A lysine at the start of a short helix was the most distinctive residue of the site on the target, a plasmid stabilization system protein from the Patescibacteria group. In the starting complex it was surrounded by acidic and aromatic side chains of a 90-residue minibinder. All structures and effects on binding described here were computed rather than measured.

The target sequence was: MNVYLSKNFDKFFKKLTKNNPSLKEKIKEKITLFQENPHHPSLKLHKLKGKMVEDWSFSVEGNLRIVLTYVDDGVLLVDIGSHDEVYK

The starting binder sequence was: MSIADQLDADIDTEDLYDAVERSFAERFPDASDDFYFRIVPDPATGRLRFLAIPTGGRPGRGVLFDVESRTVVEAFADAAERAAIMERLQ

Here is the predicted structure of the unmutated complex.
């Protein structure tokens, strides 16, 4: 399964992890876990409602989530942020 | 390279974004400026590649860049060409 990055995800990932190496390591760990086993219980993967492109999110830690969508040959990471920032 | 290694690489993606957008304007004038990407090593050469795929429009289009030189290695226009590139980068 290929994992693609959006420009939006790349921007917020760099912003969130600037001077926060422990958060960077946690994000890397969760994306790796998602790639290996997307249904792992700690991810709490669930589908977001009501969109033509069905978006999903999974948990990194606390209130921080990654939003993704499926593409032809994998997944695209579209956003990262707190619950209120990603659930608009 | 794993997704974890890609995220560690600390690549200045903003410079690559400009090169990608210029290439898309030339090659795919009807496509969006927006794109998604992967950064992967080319197993034949060891060089790091930036695989860029435009958002929306006709599926299967994209460009493979060399990260260091910021130059186009290969462009692809349909799903069969994309699949061949993806197989080569495995």
């Amino acid at each position: 399964m290929n994992v693609y990055l959006s420009k939006n995800f790349d921007k917020f990932f760099k912003k969130l992890t600037k001077n926060n190496p422990s958060l960077k390591e946690k994000i890397k760990e969760k994306i790796t876990l998602f790639q290996e086993n997307p249904h792992h219980p700690s991810l709490k993967l669930h589908k977001l409602k009501g969109k033509m492109v069905e978006d999903w999110s999974f948990s990194v830690e606390g209130n921080l989530r990654i939003v993704l969508t499926y593409v032809d040959d994998g997944v695209l990471l579209v956003d990262i942020g707190s619950h209120d920032e990603v659930y608009k | 390279m794993s997704i974890a290694d890609q995220l560690d690489a600390d690549i200045d993606t903003e410079d690559l974004y400009d090169a990608v957008e210029r290439s898309f304007a030339e090659r795919f004038p009807d496509a969006s400026d927006d794109f998604y990407f992967r950064i992967v090593p080319d197993p034949a050469t060891g060089r790091l590649r930036f695989l860029a795929i435009p958002t929306g429009g006709r599926p299967g289009r994209g460009v493979l860049f060399d990260v260091e030189s910021r130059t186009v290695v290969e462009a692809f226009a349909d799903a069969a060409e994309r699949a061949a590139i993806m197989e080569r980068l495995q």

This lysine, target Lys7, lay just beyond a strand whose Leu5 formed a backbone hydrogen bond with binder Phe37. The binder's first helix covered a neighbouring patch formed by target Phe13, Lys28 and Ile31. Each mutant was made from, and compared with, the best design so far, termed the baseline. Below, residues belong to the binder unless assigned to the target.

The first mutant combined L7V, at a first-helix leucine resting against target Phe13 and Lys28, with L51K, at a strand position that grazed target Tyr4. It was predicted to destabilize the complex severely and was discarded. No reliable binding pose emerged, so new contacts could not be assigned. The shorter valine may have underfilled the patch, or the lysine may have brought charge into a nonpolar part of the fold.

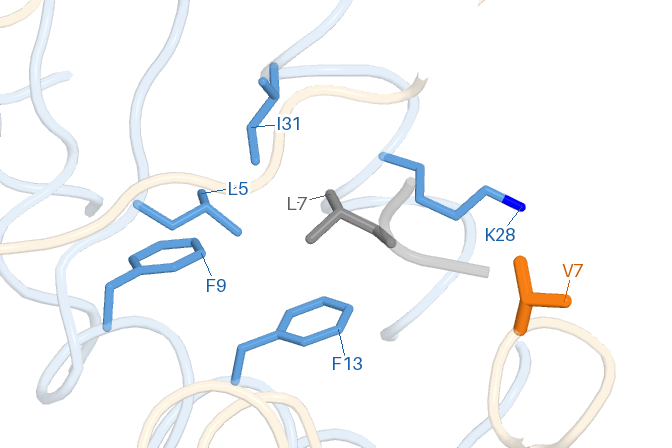
L7V is overlaid on the earlier design's pose, with the old side chain gray, the new one orange, and target residues including Phe13, Lys28 and Ile31 blue. These views use one predicted model apiece and draw its polar contacts as dashes; some don't hold up in repeat predictions, and the text doesn't count them.

F37I replaced the first-strand ring lying against target Leu5 and Asp10, while R82Y replaced a third-helix arginine salt-bridged to target Asp72. A large destabilization was predicted, and the starting design was retained. Again the binder could not be placed with confidence. Loss of either the broad aromatic surface or the charge pair could have been responsible.

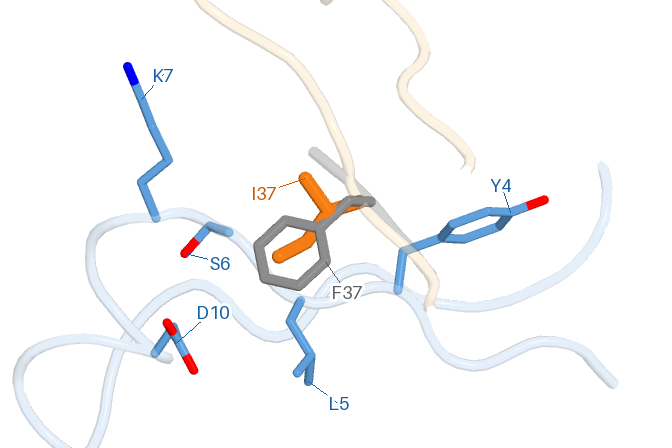
F37I is shown with target Tyr4, Leu5, Lys7 and Asp10.

A4P altered a first-helix alanine touching target Lys28, and M86Q a third-helix methionine at the fringe of target Asn2, Tyr4 and Asp73. Predicted stability was essentially unchanged, and neither mutation was kept. Pro4 preserved the lysine contact and Gln86 hydrogen-bonded to target Tyr4 and Asp73, while Arg38 lost its packing against target Val3. The new bonds may have done little more than replace bonds to water.

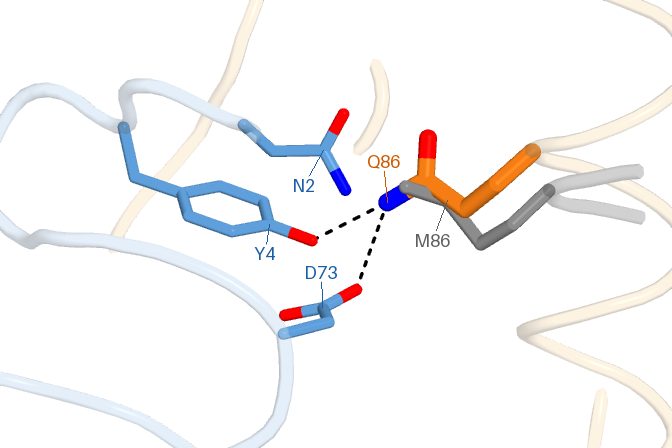
M86Q is shown beside target Asn2, Tyr4 and Asp73.

F37I, at the ring covering target Leu5 and Asp10, was next paired with D34W, at a loop aspartate salt-bridged to target Lys7. The pair was predicted to destabilize the complex greatly. Trp34 found no lasting partner, Ile37 only brushed target Tyr4 and Leu5, and Phe35 came away from target Lys7. The segment had apparently loosened, although the two mutations could not be separated.

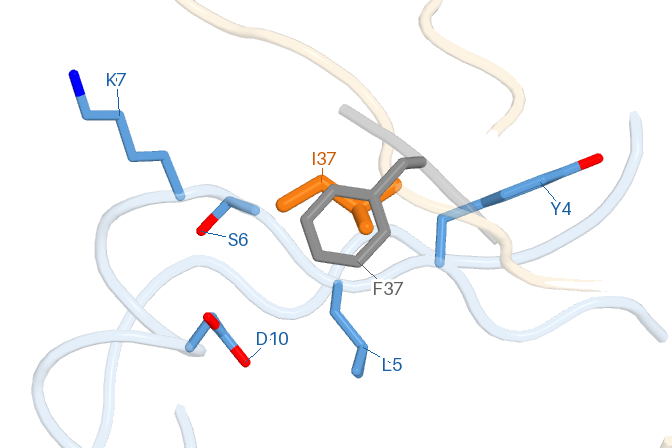
F37I is shown against the target segment from Tyr4 to Lys7, together with target Asp10.

E74D, in the fourth strand, and A80E, in the third helix, changed residues with no persistent target contact. Together they were predicted to stabilize the complex, and both entered the baseline. Neither new side chain engaged the target, and Arg82 gave up target Asp72, lying instead by target Tyr4 and Asp73. The contacts did not explain the gain.

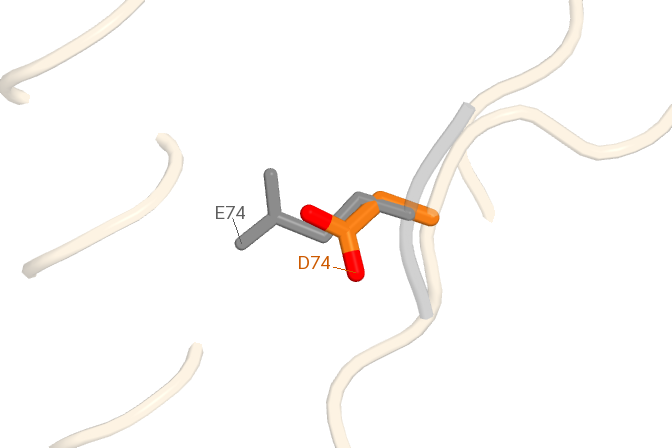
E74D is shown with no target residue close enough to be drawn.

I11V shortened a loop residue whose backbone bonded to target Lys14. It was accompanied by Y17F, at a second-helix tyrosine that leaned on target Lys7 and hydrogen-bonded to target Asp10. The prediction was a less stable complex, so the baseline stood. Val11 kept the backbone bond, and Phe17 touched both of the tyrosine's partners without the hydrogen bond. The cost could have come from the missing hydroxyl or from poorer loop packing.

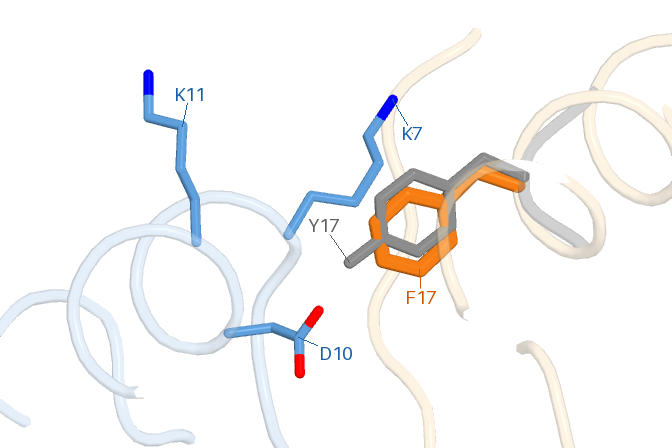
Y17F is shown near target Lys7, Asp10 and Lys11.

L7D put a carboxylate in place of the leucine against target Phe13 and Lys28, and M86W enlarged a methionine that skirted target Tyr4 and Asp73. This mutant was predicted to destabilize the complex. Trp86 packed against and hydrogen-bonded to target Asp73, but Asp7 scarcely reached target Lys28, and Ile3, Ala4 and Asp8 each lost packing. Burying a charge is costly, which probably eased the first helix away from its patch.

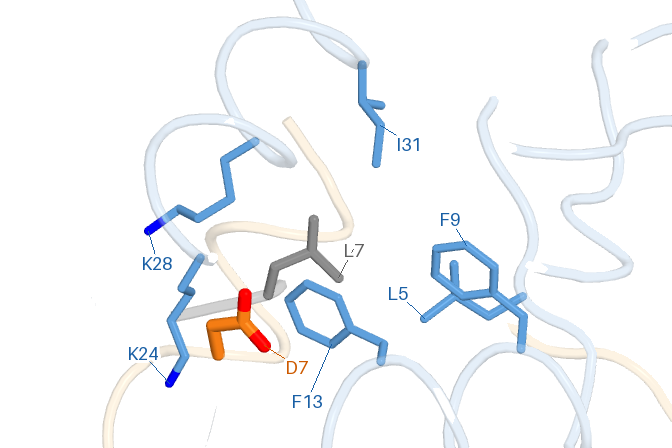
L7D is shown among target Phe13, Lys24, Lys28 and Ile31.

Y17F, at the tyrosine contacting target Lys7 and Asp10, reappeared with R38K, at a first-strand arginine lying along target Asn2, Val3 and Tyr4. The computed effect was neutral, and the baseline was kept. Phe17 packed as in the earlier mutant, Lys38 bonded to target Asn2 and touched target Tyr4, and Asp8 gained a backbone hydrogen bond with target Lys24. Unless these gains masked a loss, the hydroxyl was dispensable, which cast suspicion on I11V in the earlier pair.

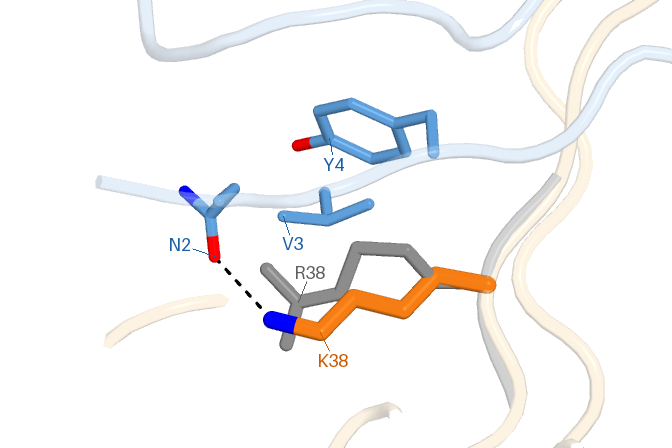
R38K is shown alongside target Asn2, Val3 and Tyr4.

Y36F and F37Y moved a hydroxyl between adjacent strand residues, the former packed against target Tyr4 and Leu76 and the latter against target Leu5 and Asp10. The exchange was predicted to be destabilizing. Phe36 retained its partners, and Tyr37 still held target Leu5 but now met target Asp10 through a hydrogen bond instead of packing. That bond may not have repaid the removal of water from the polar groups, though the hydroxyl of Tyr36 might also have mattered.

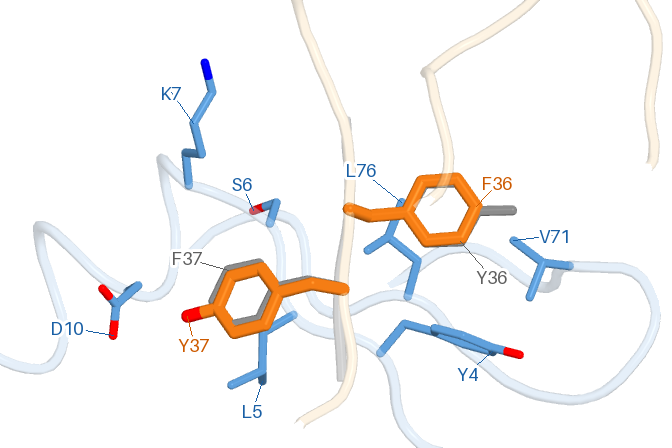
F37Y and Y36F are shown with target Tyr4, Leu5, Asp10 and Leu76.

A4E placed an acid at the alanine beside target Lys28, while M86L changed the methionine loosely adjoining target Tyr4 and Asp73. Modelled stability fell. Glu4 kept the lysine contact and hydrogen-bonded to target Thr32 without forming a salt bridge, Leu86 remained peripheral, and Ile3 and Leu7 gained packing. These contacts offered no clear reason for the decline.

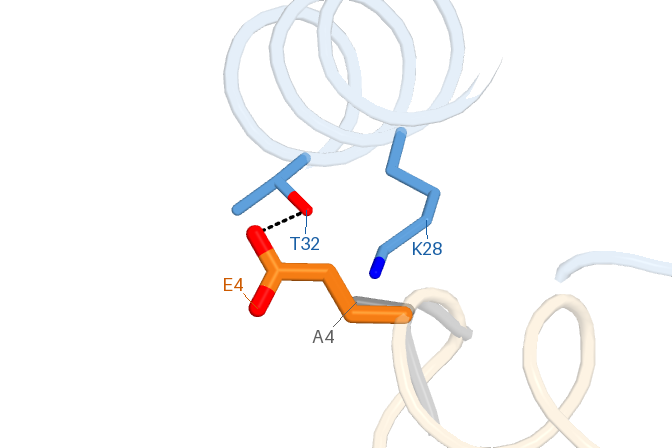
A4E is shown next to target Lys28 and Thr32.

Y36P replaced the strand tyrosine on target Tyr4 and Leu76, and R82N the arginine bonded to target Tyr4 and Asp73. The complex was predicted to be strongly destabilized. Pro36 still touched both partners, but Asn82 had no regular contact and the salt bridge from Asp34 to target Lys7 disappeared. Proline restricts the backbone and lacks an amide hydrogen, so strand distortion plausibly added to the loss of the arginine.

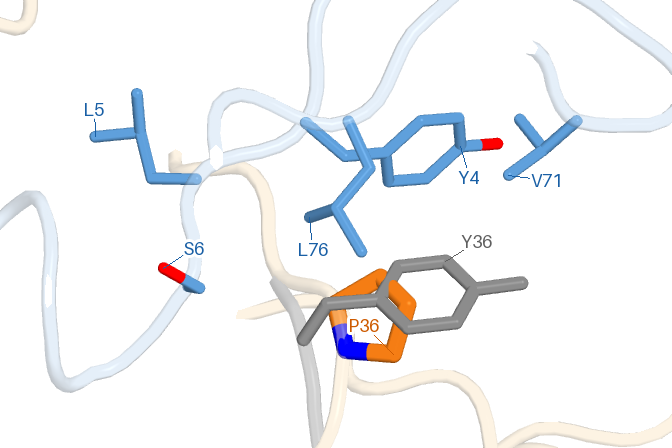
Y36P is shown facing target Tyr4, Val71 and Leu76.

I3L reshaped a first-helix residue seated on target Val3 and Ile31, and Y36M substituted a flexible chain for the ring on target Tyr4 and Leu76. These mutations were predicted to destabilize the complex. Both kept their partners, with Leu3 adding target Leu5 and Met36 adding target Val71, yet Asp34 again lost target Lys7. As this also happened with Pro36 but not Phe36, a ring here may have helped to position the preceding loop.

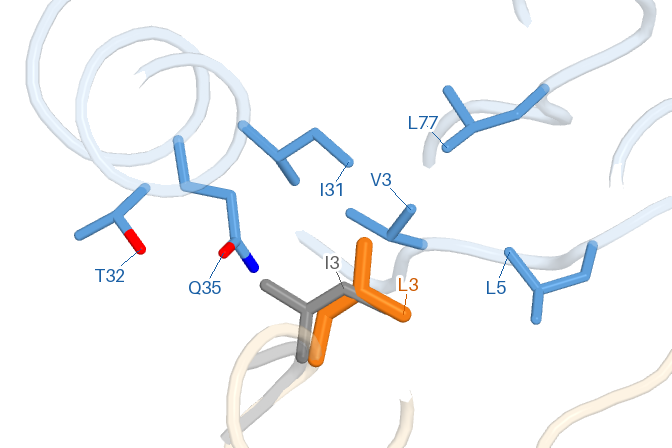
I3L is shown amid target Val3, Leu5, Ile31 and Gln35.

L7M varied the leucine contacting target Phe13 and Lys28, together with D33F at a loop aspartate only just within reach of target Lys7. Destabilization was the predicted result. Met7 extended its contacts to target Phe9 and Ile31, whereas Phe33 stayed marginal. The flexibility of methionine, or an exposed nonpolar ring replacing an acid near the lysine, may have outweighed the wider packing.

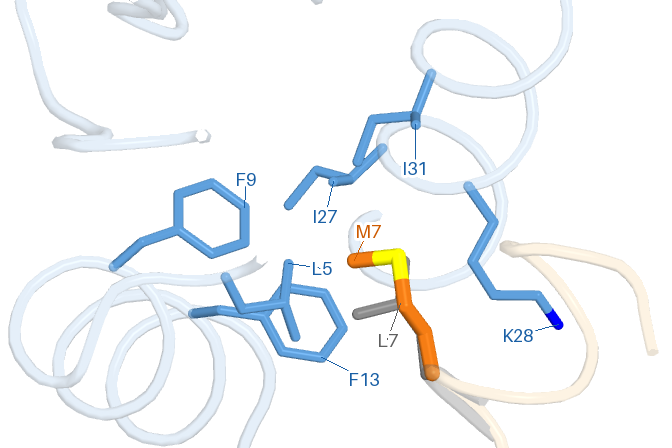
L7M is shown with target Phe9, Phe13, Lys28 and Ile31.

D8W replaced a first-helix aspartate that was salt-bridged to target Lys28 but near the like-charged target Glu25. Its partner, Y17D, removed the ring contacting target Lys7 and Asp10. The mutant was computed to form a less stable complex. Trp8 packed against target Phe9, Phe13, Lys28 and Ile31, but Leu7 lost target Lys28, Asp17 hardly met target Lys7, and Glu21 lost its salt bridge there. The added nonpolar surface seemingly did not compensate for disturbing both lysines.

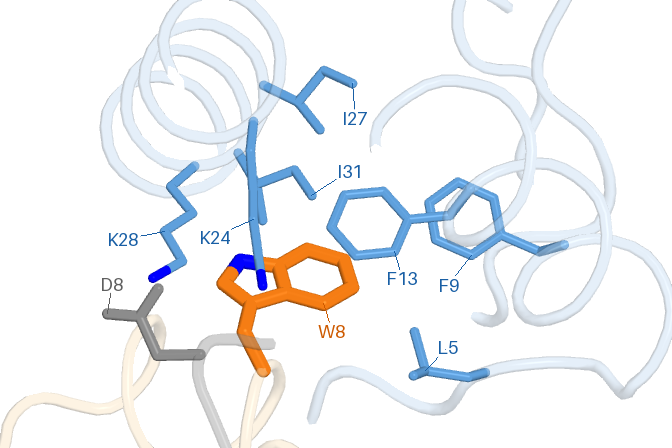
D8W is shown beside target Phe9, Phe13, Lys24, Lys28 and Ile31.

L7I changed the branching of the leucine on target Phe13 and Lys28, and E21L removed the second-helix carboxylate paired with target Lys7. The combination was predicted to destabilize the complex. Ile7 kept both contacts and added target Leu5, while Leu21 no longer engaged the target. The lost salt bridge was the simplest explanation, although isoleucine also suits a helix less well than leucine.

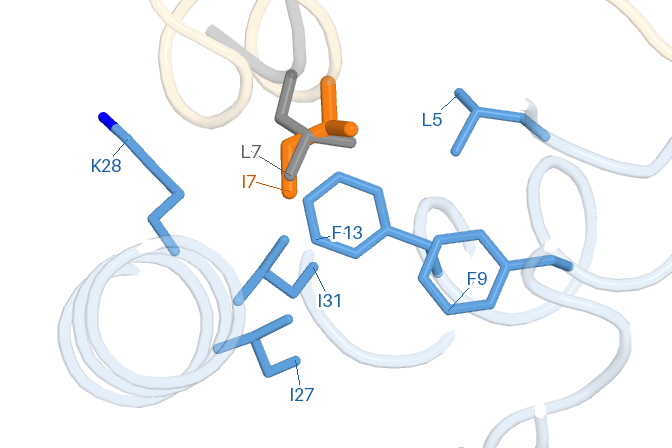
L7I is shown against target Leu5, Phe13 and Lys28.

A9L, in the loop after the first helix, and F24I, in the second helix, affected residues that made no sustained contact with the target. Stabilization was predicted, and both mutations were carried forward. Leu9 and Ile24 likewise stayed off the interface, so contacts did not account for the result. Altered packing within the binder was one possibility.

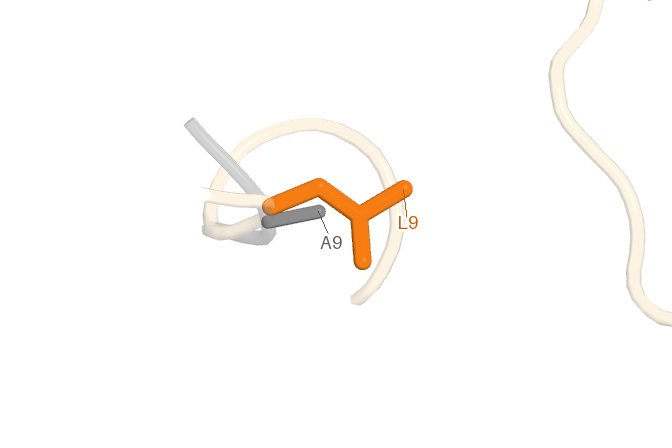
A9L is shown without target residues, none being near enough to draw.

L7F and F37L interchanged two side chains. Leu7 had rested on target Phe13 and Lys28, with a backbone hydrogen bond to target Lys24, and Phe37 on target Leu5 and Asp10. The swap was predicted to destabilize the complex severely. Phe7 additionally reached target Leu5, Phe9 and Ile31, and Leu37 kept its hold on target Leu5 but traded target Asp10 for target Lys7. Asp8 and Arg38 both lost packing, consistent with crowding at position 7, underfilling at position 37, or both.

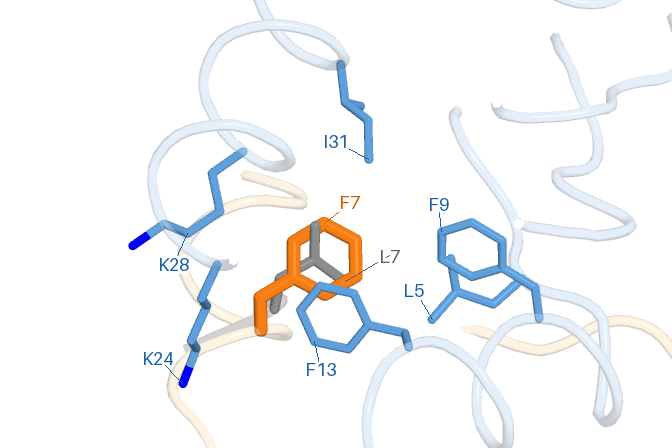
L7F is shown among target Leu5, Phe9, Phe13, Lys28 and Ile31.

Q6M altered a first-helix glutamine in glancing contact with target Val3 and Leu5, and D15A a second-helix aspartate with no stable target partner. This mutant was predicted to stabilize the complex and became the baseline. Met6 and Leu7 both now packed against target Leu5, although Arg38 lost target Val3 and Ile53 lost target Tyr4. Methionine probably suited this nonpolar edge better than an amide, but Ala15, still off the interface, may have contributed by favoring its helix.

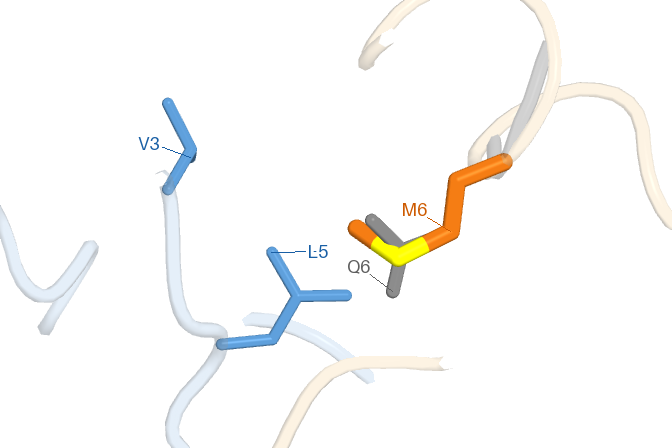
Q6M is shown next to target Val3 and Leu5.

The best design overall thus carried Q6M, A9L, D15A, F24I, E74D and A80E. Its interface was modelled with confidence, and its complex was predicted to be far more stable than the starting one.

Its sequence was: MSIADMLDLDIDTEALYDAVERSIAERFPDASDDFYFRIVPDPATGRLRFLAIPTGGRPGRGVLFDVESRTVVDAFADAEERAAIMERLQ

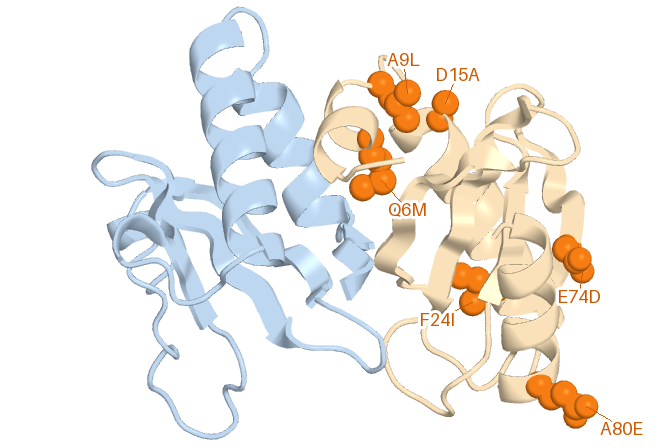
The whole final complex is shown with the target pale blue, the binder pale orange, and side chains that differ from the start as orange spheres.

For this target, the predictions favored a binder strand paired with the backbone of target Leu5, presenting tyrosine at position 36 to target Tyr4 and Leu76, and phenylalanine at 37 to target Leu5 and Asp10. Around target Lys7 they favored acids at 21 and 34 and an aromatic ring at 17. On the first helix, the preferred set was Ile3, Met6 and Leu7 over the nonpolar patch of target Val3, Leu5, Phe13 and Ile31, with Asp8 bridging target Lys24 and Lys28. Arg82 supplied a further salt bridge to target Asp73.

The predictions disfavored every mutant that replaced Leu7, Tyr36 or Phe37, or removed a salt-bridging side chain, and losses were consistently large when position 37 lacked a ring. Because mutations came in pairs, these assignments remained inferences. Extra contacts alone were a poor guide to predicted stability, and the favored designs left the central residues intact while changing the rim of the interface and positions away from it.